Biochemist: What surface does this nanobody cover on the MoaF-like domain-containing protein from Stenotrophomonas?

Target: MRTLRPFAALILACAPLGAWACSPTGYPGTGQTMLSDFDNGAFLIHFHDDGCTASFWGVSGDAIGNDNTVEYAYTPMGAGLHRLTWVAFKPEKVVFANVVHIQNWNTCMVYSSLSKPDMTFVHWQGPQIRNWDSTSDSVACPGTRMPPPEGGDLAG

Starting binder: QVQLVESGGGPVEAGGSLRLSCAASGRTFSNGLMAWFRQAPGKEREFLSVLIWSIGWTSIADSVKGRFTMSRDPAKITVYLQMNGLKPEDTAVYYCAAARLERLGGPRLTGLKYDWGQGTQVTVSS

The predicted pose of the binder on its target:
Amino acid sequence: MRTLRPFAALILACAPLGAWACSPTGYPGTGQTMLSDFDNGAFLIHFHDDGCTASFWGVSGDAIGNDNTVEYAYTPMGAGLHRLTWVAFKPEKVVFANVVHIQNWNTCMVYSSLSKPDMTFVHWQGPQIRNWDSTSDSVACPGTRMPPPEGGDLAG
Amino acid sequence: QVQLVESGGGPVEAGGSLRLSCAASGRTFSNGLMAWFRQAPGKEREFLSVLIWSIGWTSIADSVKGRFTMSRDPAKITVYLQMNGLKPEDTAVYYCAAARLERLGGPRLTGLKYDWGQGTQVTVSS
Repeated sequence: MRTLRPFAALILACAPLGAWACSPTGYPGTGQTMLSDFDNGAFLIHFHDDGCTASFWGVSGDAIGNDNTVEYAYTPMGAGLHRLTWVAFKPEKVVFANVVHIQNWNTCMVYSSLSKPDMTFVHWQGPQIRNWDSTSDSVACPGTRMPPPEGGDLAG
Repeated sequence: QVQLVESGGGPVEAGGSLRLSCAASGRTFSNGLMAWFRQAPGKEREFLSVLIWSIGWTSIADSVKGRFTMSRDPAKITVYLQMNGLKPEDTAVYYCAAARLERLGGPRLTGLKYDWGQGTQVTVSS
């Protein structure tokens, strides 16, 4: 009784997602633009100053045109590990996927896990460069530049 | 606004090579992306390659991987597309593009906005 009523009351008290700003999550990457170079394609992702939304754009290959803006939840995992979770929506449908990102800020790697309603599960990973729009060679991981994907030629 | 001028196109025999250049001027583009696209007659514009200027990261489309490479010359503010093993189906207008993230936060972000060069024609004969 108590657990169901508090959840129901909370849900009923919340305004529609499009009418309200979400609450800041405390994610330390707030305000940054990052490049995530996944196996399936590279994305730019910008974590907005509101501390709870992010926008991303595909910038390579078939990822181009795959843009979205999401509300994310953030959980620090300690030891330089950061977990973000969001629900991705299709324009005409409610849910496309539940997405989890684990970012390792020590190794400059990001791991993505998607769970789709049709029981499809997809896992991608790749290098992550924070603050990519800097005017210098500085990347968030000192002494490391973003390499091409495993086994890939820059030129092919 | 950044201004982009492509050069190096022209006729070439199948199996040959061309190097396209795209010189940037006006506002600095050192903090953005540079890309190559092409458009054949009657077809949609096709992504070929992208480079992030500040860090030198590049990616190339699977359709031309192994034949085309993208590079930059930081001293000349210029990007290149080296095209080898050219085929008649590579005949197209090749466009250089520059993109920056546009206005973020509220209201809604509209995405990456591309500025385009005028294009350079590549014609590959059999």

Structural biologist: A face of strands and adjoining loops, mixing hydrophobic and acidic side chains. Numbering is sequential along each chain. All structures and binding changes here are computed, and none is confirmed by measurement.

Biochemist: The starting design is our first reference. Its CDR3 Leu101 packs against target Thr33 and Trp57, while CDR2 Thr58 has no steady contact. Is Thr58Lys+Leu101Ala beneficial?

Structural biologist: No, it is predicted to be detrimental. Lys58 finds no partner, and Ala101 meets target Asp133 in a shifted pose. Lost hydrophobic packing may contribute.

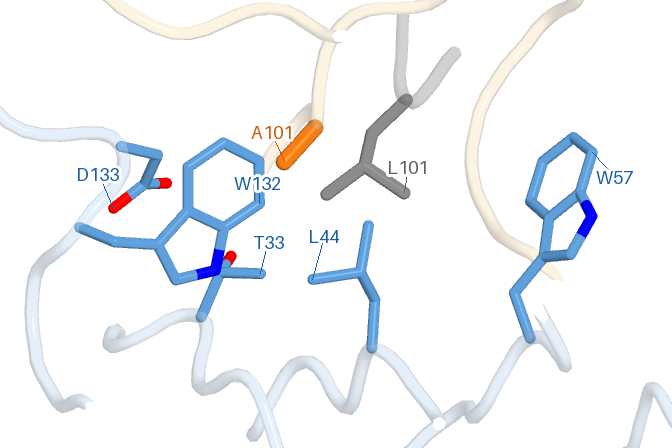
Leu101Ala near target Thr33, Trp57 and Asp133, with the old side chain gray, the new orange and the target blue. The close-ups each come from a single predicted structure, whose polar contacts are dashed; some don't hold up in repeat predictions, and the text doesn't count them.

Biochemist: Leu112, also in CDR3, shares target Trp57 with Leu101. Would Leu101Lys+Leu112Met be a gain or a loss?

Structural biologist: A predicted loss. Met112 keeps that contact, while Lys101 forms a salt bridge with target Asp133. An exposed ion pair may not repay the leucine's packing.

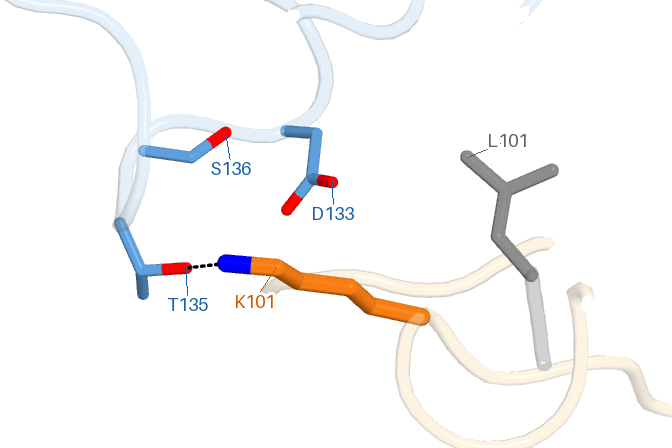
Leu101Lys near target Asp133, with the old binder overlaid on the new pose.

Biochemist: CDR2 Ile52 rests on target Leu35 and Trp132. Would Ile52Leu mature affinity?

Structural biologist: Yes, in the prediction, and it becomes the reference. Contacts don't explain why: Leu52 only grazes target Leu35, and binder Ser54 loses its hydrogen bond to the backbone of target Trp132.

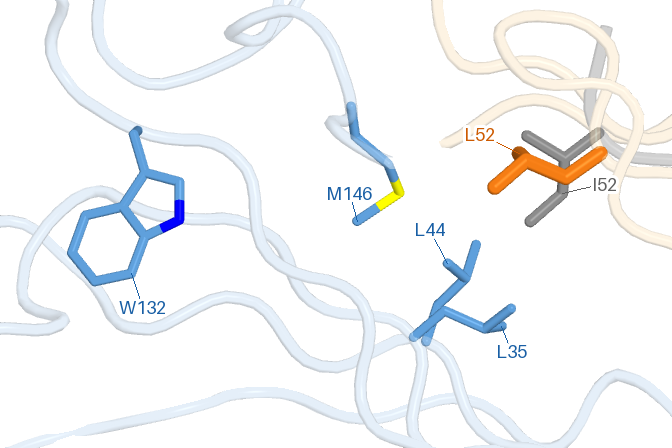
Ile52Leu near target Leu35, Leu44 and Trp132.

Biochemist: The binder's own Trp57, in CDR2, lies against target Leu35, Asp37, Ala42 and Ile129, hydrogen-bonding to Asp37. Is Trp57Tyr a better binder?

Structural biologist: No, a far poorer one is predicted. Tyrosine keeps Leu35 and the Asp37 bond but loses Ala42 and Ile129, suggesting this patch needs the broader indole ring.

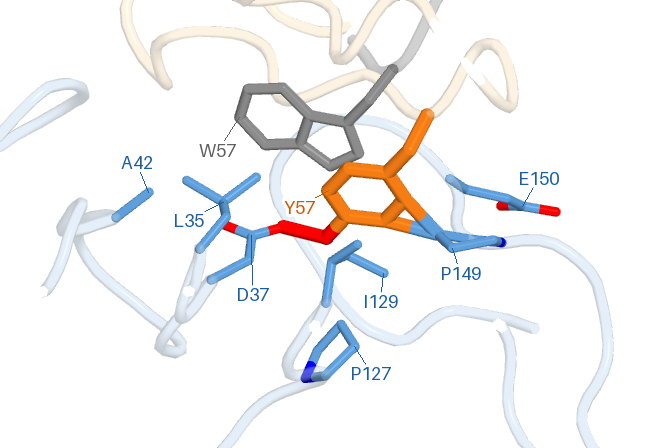
Trp57Tyr near target Leu35, Asp37, Ala42 and Ile129.

Biochemist: In CDR3, Arg100 has no lasting contact and Leu109 touches target Trp57. Does Arg100Asp+Leu109Tyr benefit binding?

Structural biologist: Yes, it is computed to help, and both edits join the reference. Tyr109 spans target His48 and Trp57, while Asp100 stays unengaged. Binder Asn31 gains a hydrogen bond to target Trp132, though binder Glu102 approaches the like-charged target Asp133. Neither edit can be credited alone.

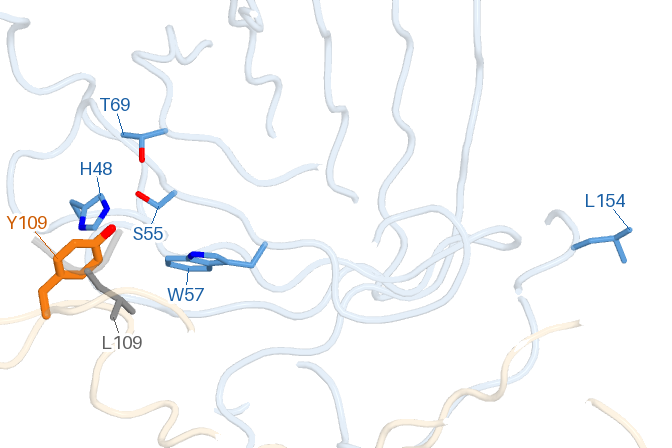
Leu109Tyr near target His48 and Trp57.

Biochemist: Binder Leu52 now sits against target Trp132, and CDR3 Gly106 brushes target His46. Is Leu52Trp+Gly106Tyr a gain or a loss?

Structural biologist: A modelled loss. Trp52 reaches target Leu35 and Leu44, Tyr106 finds no steady partner, and binder Asn31 and Ile55 lose their hold on target Trp132. The added bulk may displace the loops.

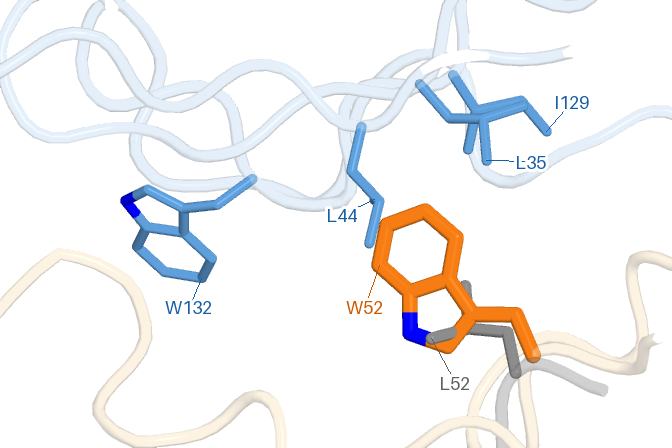
Leu52Trp near target Leu35, Leu44 and Trp132.

Biochemist: Binder Tyr109 covers target His48 and Trp57. Is Tyr109Pro affinity-maturing?

Structural biologist: No, predicted affinity stays flat, so the reference stands. Proline makes no steady contact, which suggests the tyrosine's packing is dispensable, unless a stiffer loop compensates.

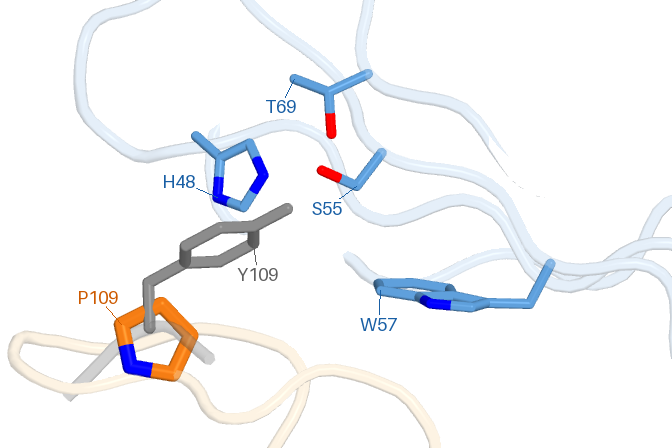
Tyr109Pro near target His48 and Trp57.

Biochemist: CDR3 Gly105 skims target His46 and His48, and binder Thr58 remains unengaged. Does Thr58Val+Gly105Tyr bind better?

Structural biologist: No, it is predicted to be on par. Val58 has no partner, and Tyr105 packs against target His46 while binder Tyr109 loses target His48, perhaps an even trade.

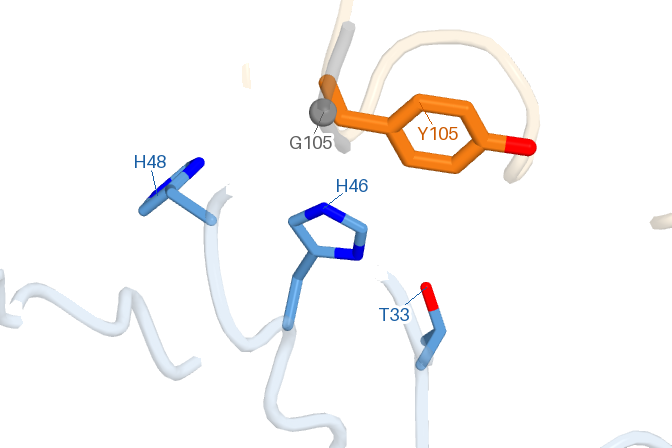
Gly105Tyr near target His46 and His48.

Biochemist: At that same glycine beside the histidines, is Gly105Ser beneficial?

Structural biologist: No, it is inconsequential in the model. Serine also meets target His46, so this position seems to tolerate side chains without rewarding them.

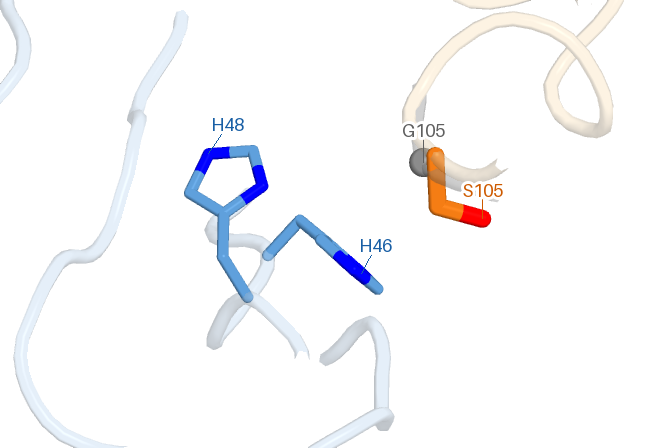
Gly105Ser near target His46 and His48.

Biochemist: CDR1 Leu33 contacts target Val59. Would Leu33Ala bring a gain or a loss?

Structural biologist: A computed loss. Ala33 meets target Trp57 instead, and binder Asn31 leaves target Trp132 and Asp133. Leucine's reach may keep CDR1 seated.

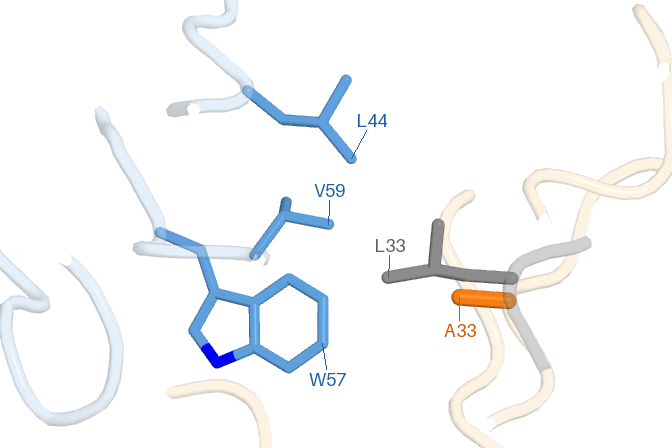
Leu33Ala near target Trp57 and Val59.

Biochemist: Binder Leu101 now touches target Leu44, and Tyr109 still covers target His48 and Trp57. Would Leu101Glu+Tyr109Asp mature affinity?

Structural biologist: No, it erodes predicted affinity. Neither carboxylate finds a steady partner, although binder Arg108 gains a salt bridge with target Asp50. Charges probably suit these hydrophobic and aromatic surfaces poorly.

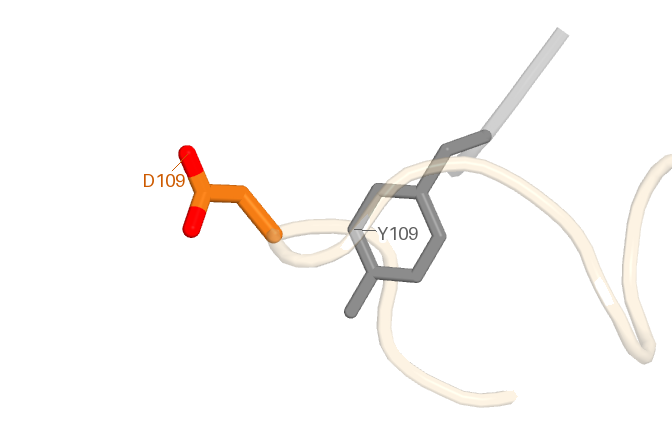
Tyr109Asp, with the old binder overlaid on the new pose and no target residue close enough to draw.

Biochemist: Back at binder Leu33, against target Val59, does Leu33Val make a better binder?

Structural biologist: No, a much poorer one, as modelled. Val33 also switches to target Trp57, binder Asn31 again disengages, and framework Phe47 loses target Gly61. Faring worse than alanine suggests that branching near the backbone matters as well as length.

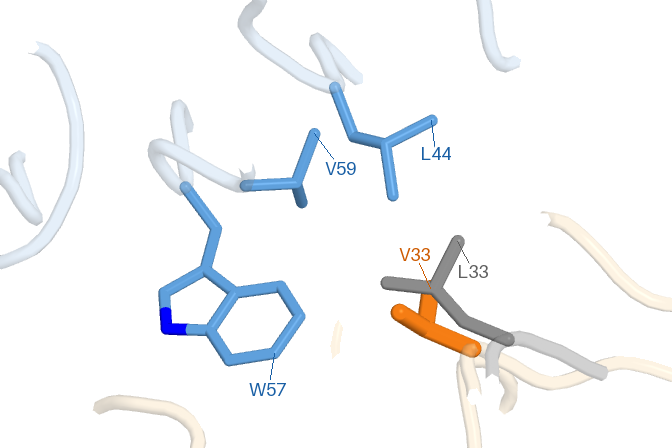
Leu33Val near target Trp57 and Val59.

Biochemist: Binder Trp57 both packs on its patch and hydrogen-bonds to target Asp37. Is Trp57Gln beneficial?

Structural biologist: No, it is predicted to be severely detrimental, and no reliable pose emerges. Glutamine can donate a hydrogen bond, but presumably cannot replace the ring's surface.

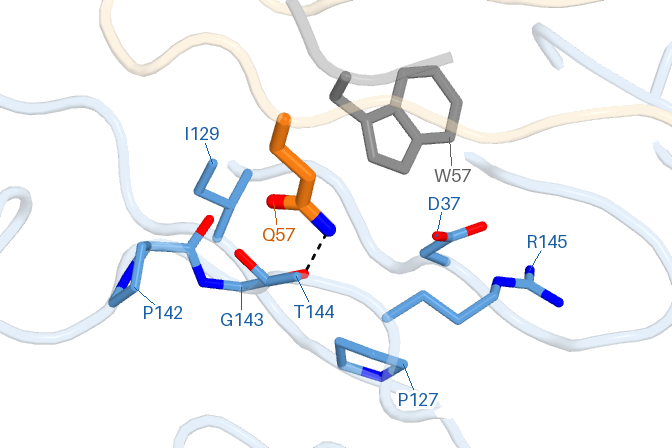
Trp57Gln near target Asp37 and Ile129.

Biochemist: With binder Leu52 on target Trp132, and Tyr109 on target His48 and Trp57, is Leu52Ile+Tyr109Ser a gain or a loss?

Structural biologist: A predicted loss. Ile52 touches target Leu35 and Trp132, Ser109 has no steady contact, and binder Ser59 loses its hydrogen bond to target Ser60. This fits the earlier preference for Leu52, though serine may share the blame.

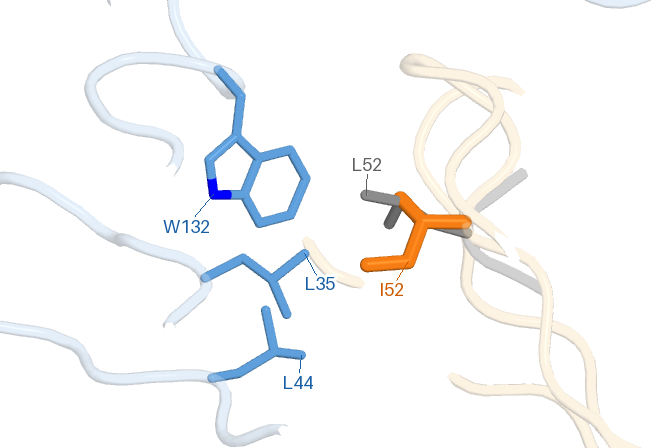
Leu52Ile near target Leu35 and Trp132.

Biochemist: CDR1 Asn31 hydrogen-bonds to target Trp132 and touches target Asp133, while CDR2 Ile55 leans on that tryptophan. Does Asn31Ile+Ile55Leu mature affinity?

Structural biologist: No, computed affinity falls. Ile31 disengages, and Leu55 adds target Ile129 as binder Trp57 loses it. The missing hydrogen bond is one plausible cause.

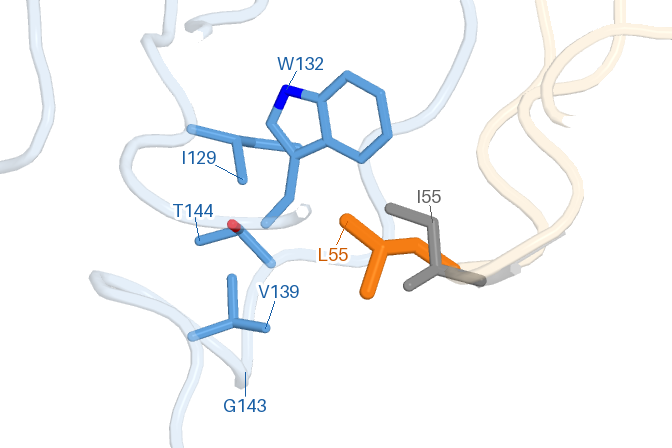
Ile55Leu near target Ile129 and Trp132.

Biochemist: Again take the unengaged binder Thr58, and Tyr109 on target His48 and Trp57. Is Thr58Arg+Tyr109Trp a better binder?

Structural biologist: No, it is expected to be poorer. Arg58 grazes target Asp153 and Leu154, and Trp109 lies along target Ser55, Phe56 and Trp57. The shifted pose breaks the hydrogen bonds of binder Asn31 and Ser59, which may outweigh the added packing.

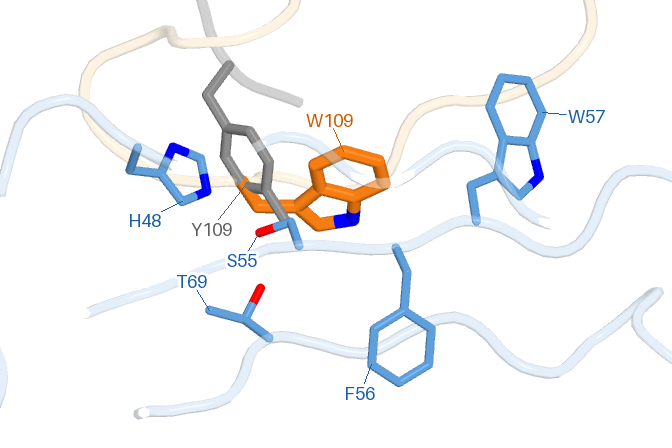
Tyr109Trp near target Ser55, Phe56 and Trp57, with the old binder overlaid on the new pose.

Biochemist: Which design is best overall?

Structural biologist: Ile52Leu+Arg100Asp+Leu109Tyr, predicted to bind far better than the start, with a confidently modelled interface.

Final binder: QVQLVESGGGPVEAGGSLRLSCAASGRTFSNGLMAWFRQAPGKEREFLSVLLWSIGWTSIADSVKGRFTMSRDPAKITVYLQMNGLKPEDTAVYYCAAADLERLGGPRYTGLKYDWGQGTQVTVSS

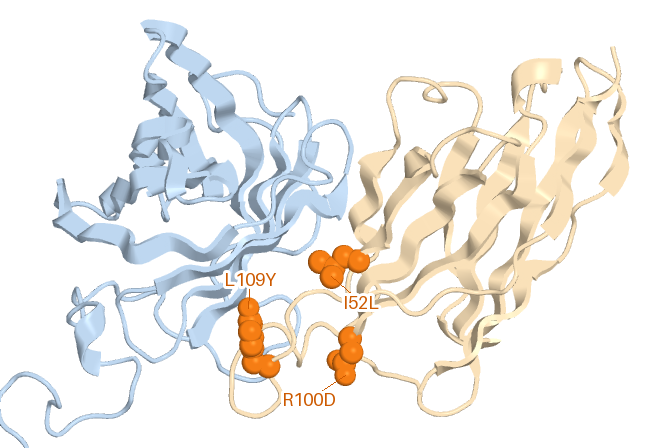
The final complex, with the target pale blue, the binder pale orange and the changed side chains as orange spheres.

Biochemist: What does this target want from a binder?

Structural biologist: The predictions favor tryptophan at binder position 57, covering target Leu35, Ala42 and Ile129 while hydrogen-bonding to Asp37. They also favor leucine at binder 33, against target Val59, and at binder 52, beside target Trp132. Binder Asn31 and Leu101 look worth keeping, though they change only in paired edits. In the final model, binder Phe47 covers target Ser60, Gly61 and Ile64, while binder Leu104, Tyr109 and Leu112 gather around target Trp57.

Binder position 105 appears tolerant, and 109 accepts tyrosine or proline. The predictions argue against shrinking binder residues 33 or 57 and, less directly, against charge at 101 or combined bulk at 52 and 106.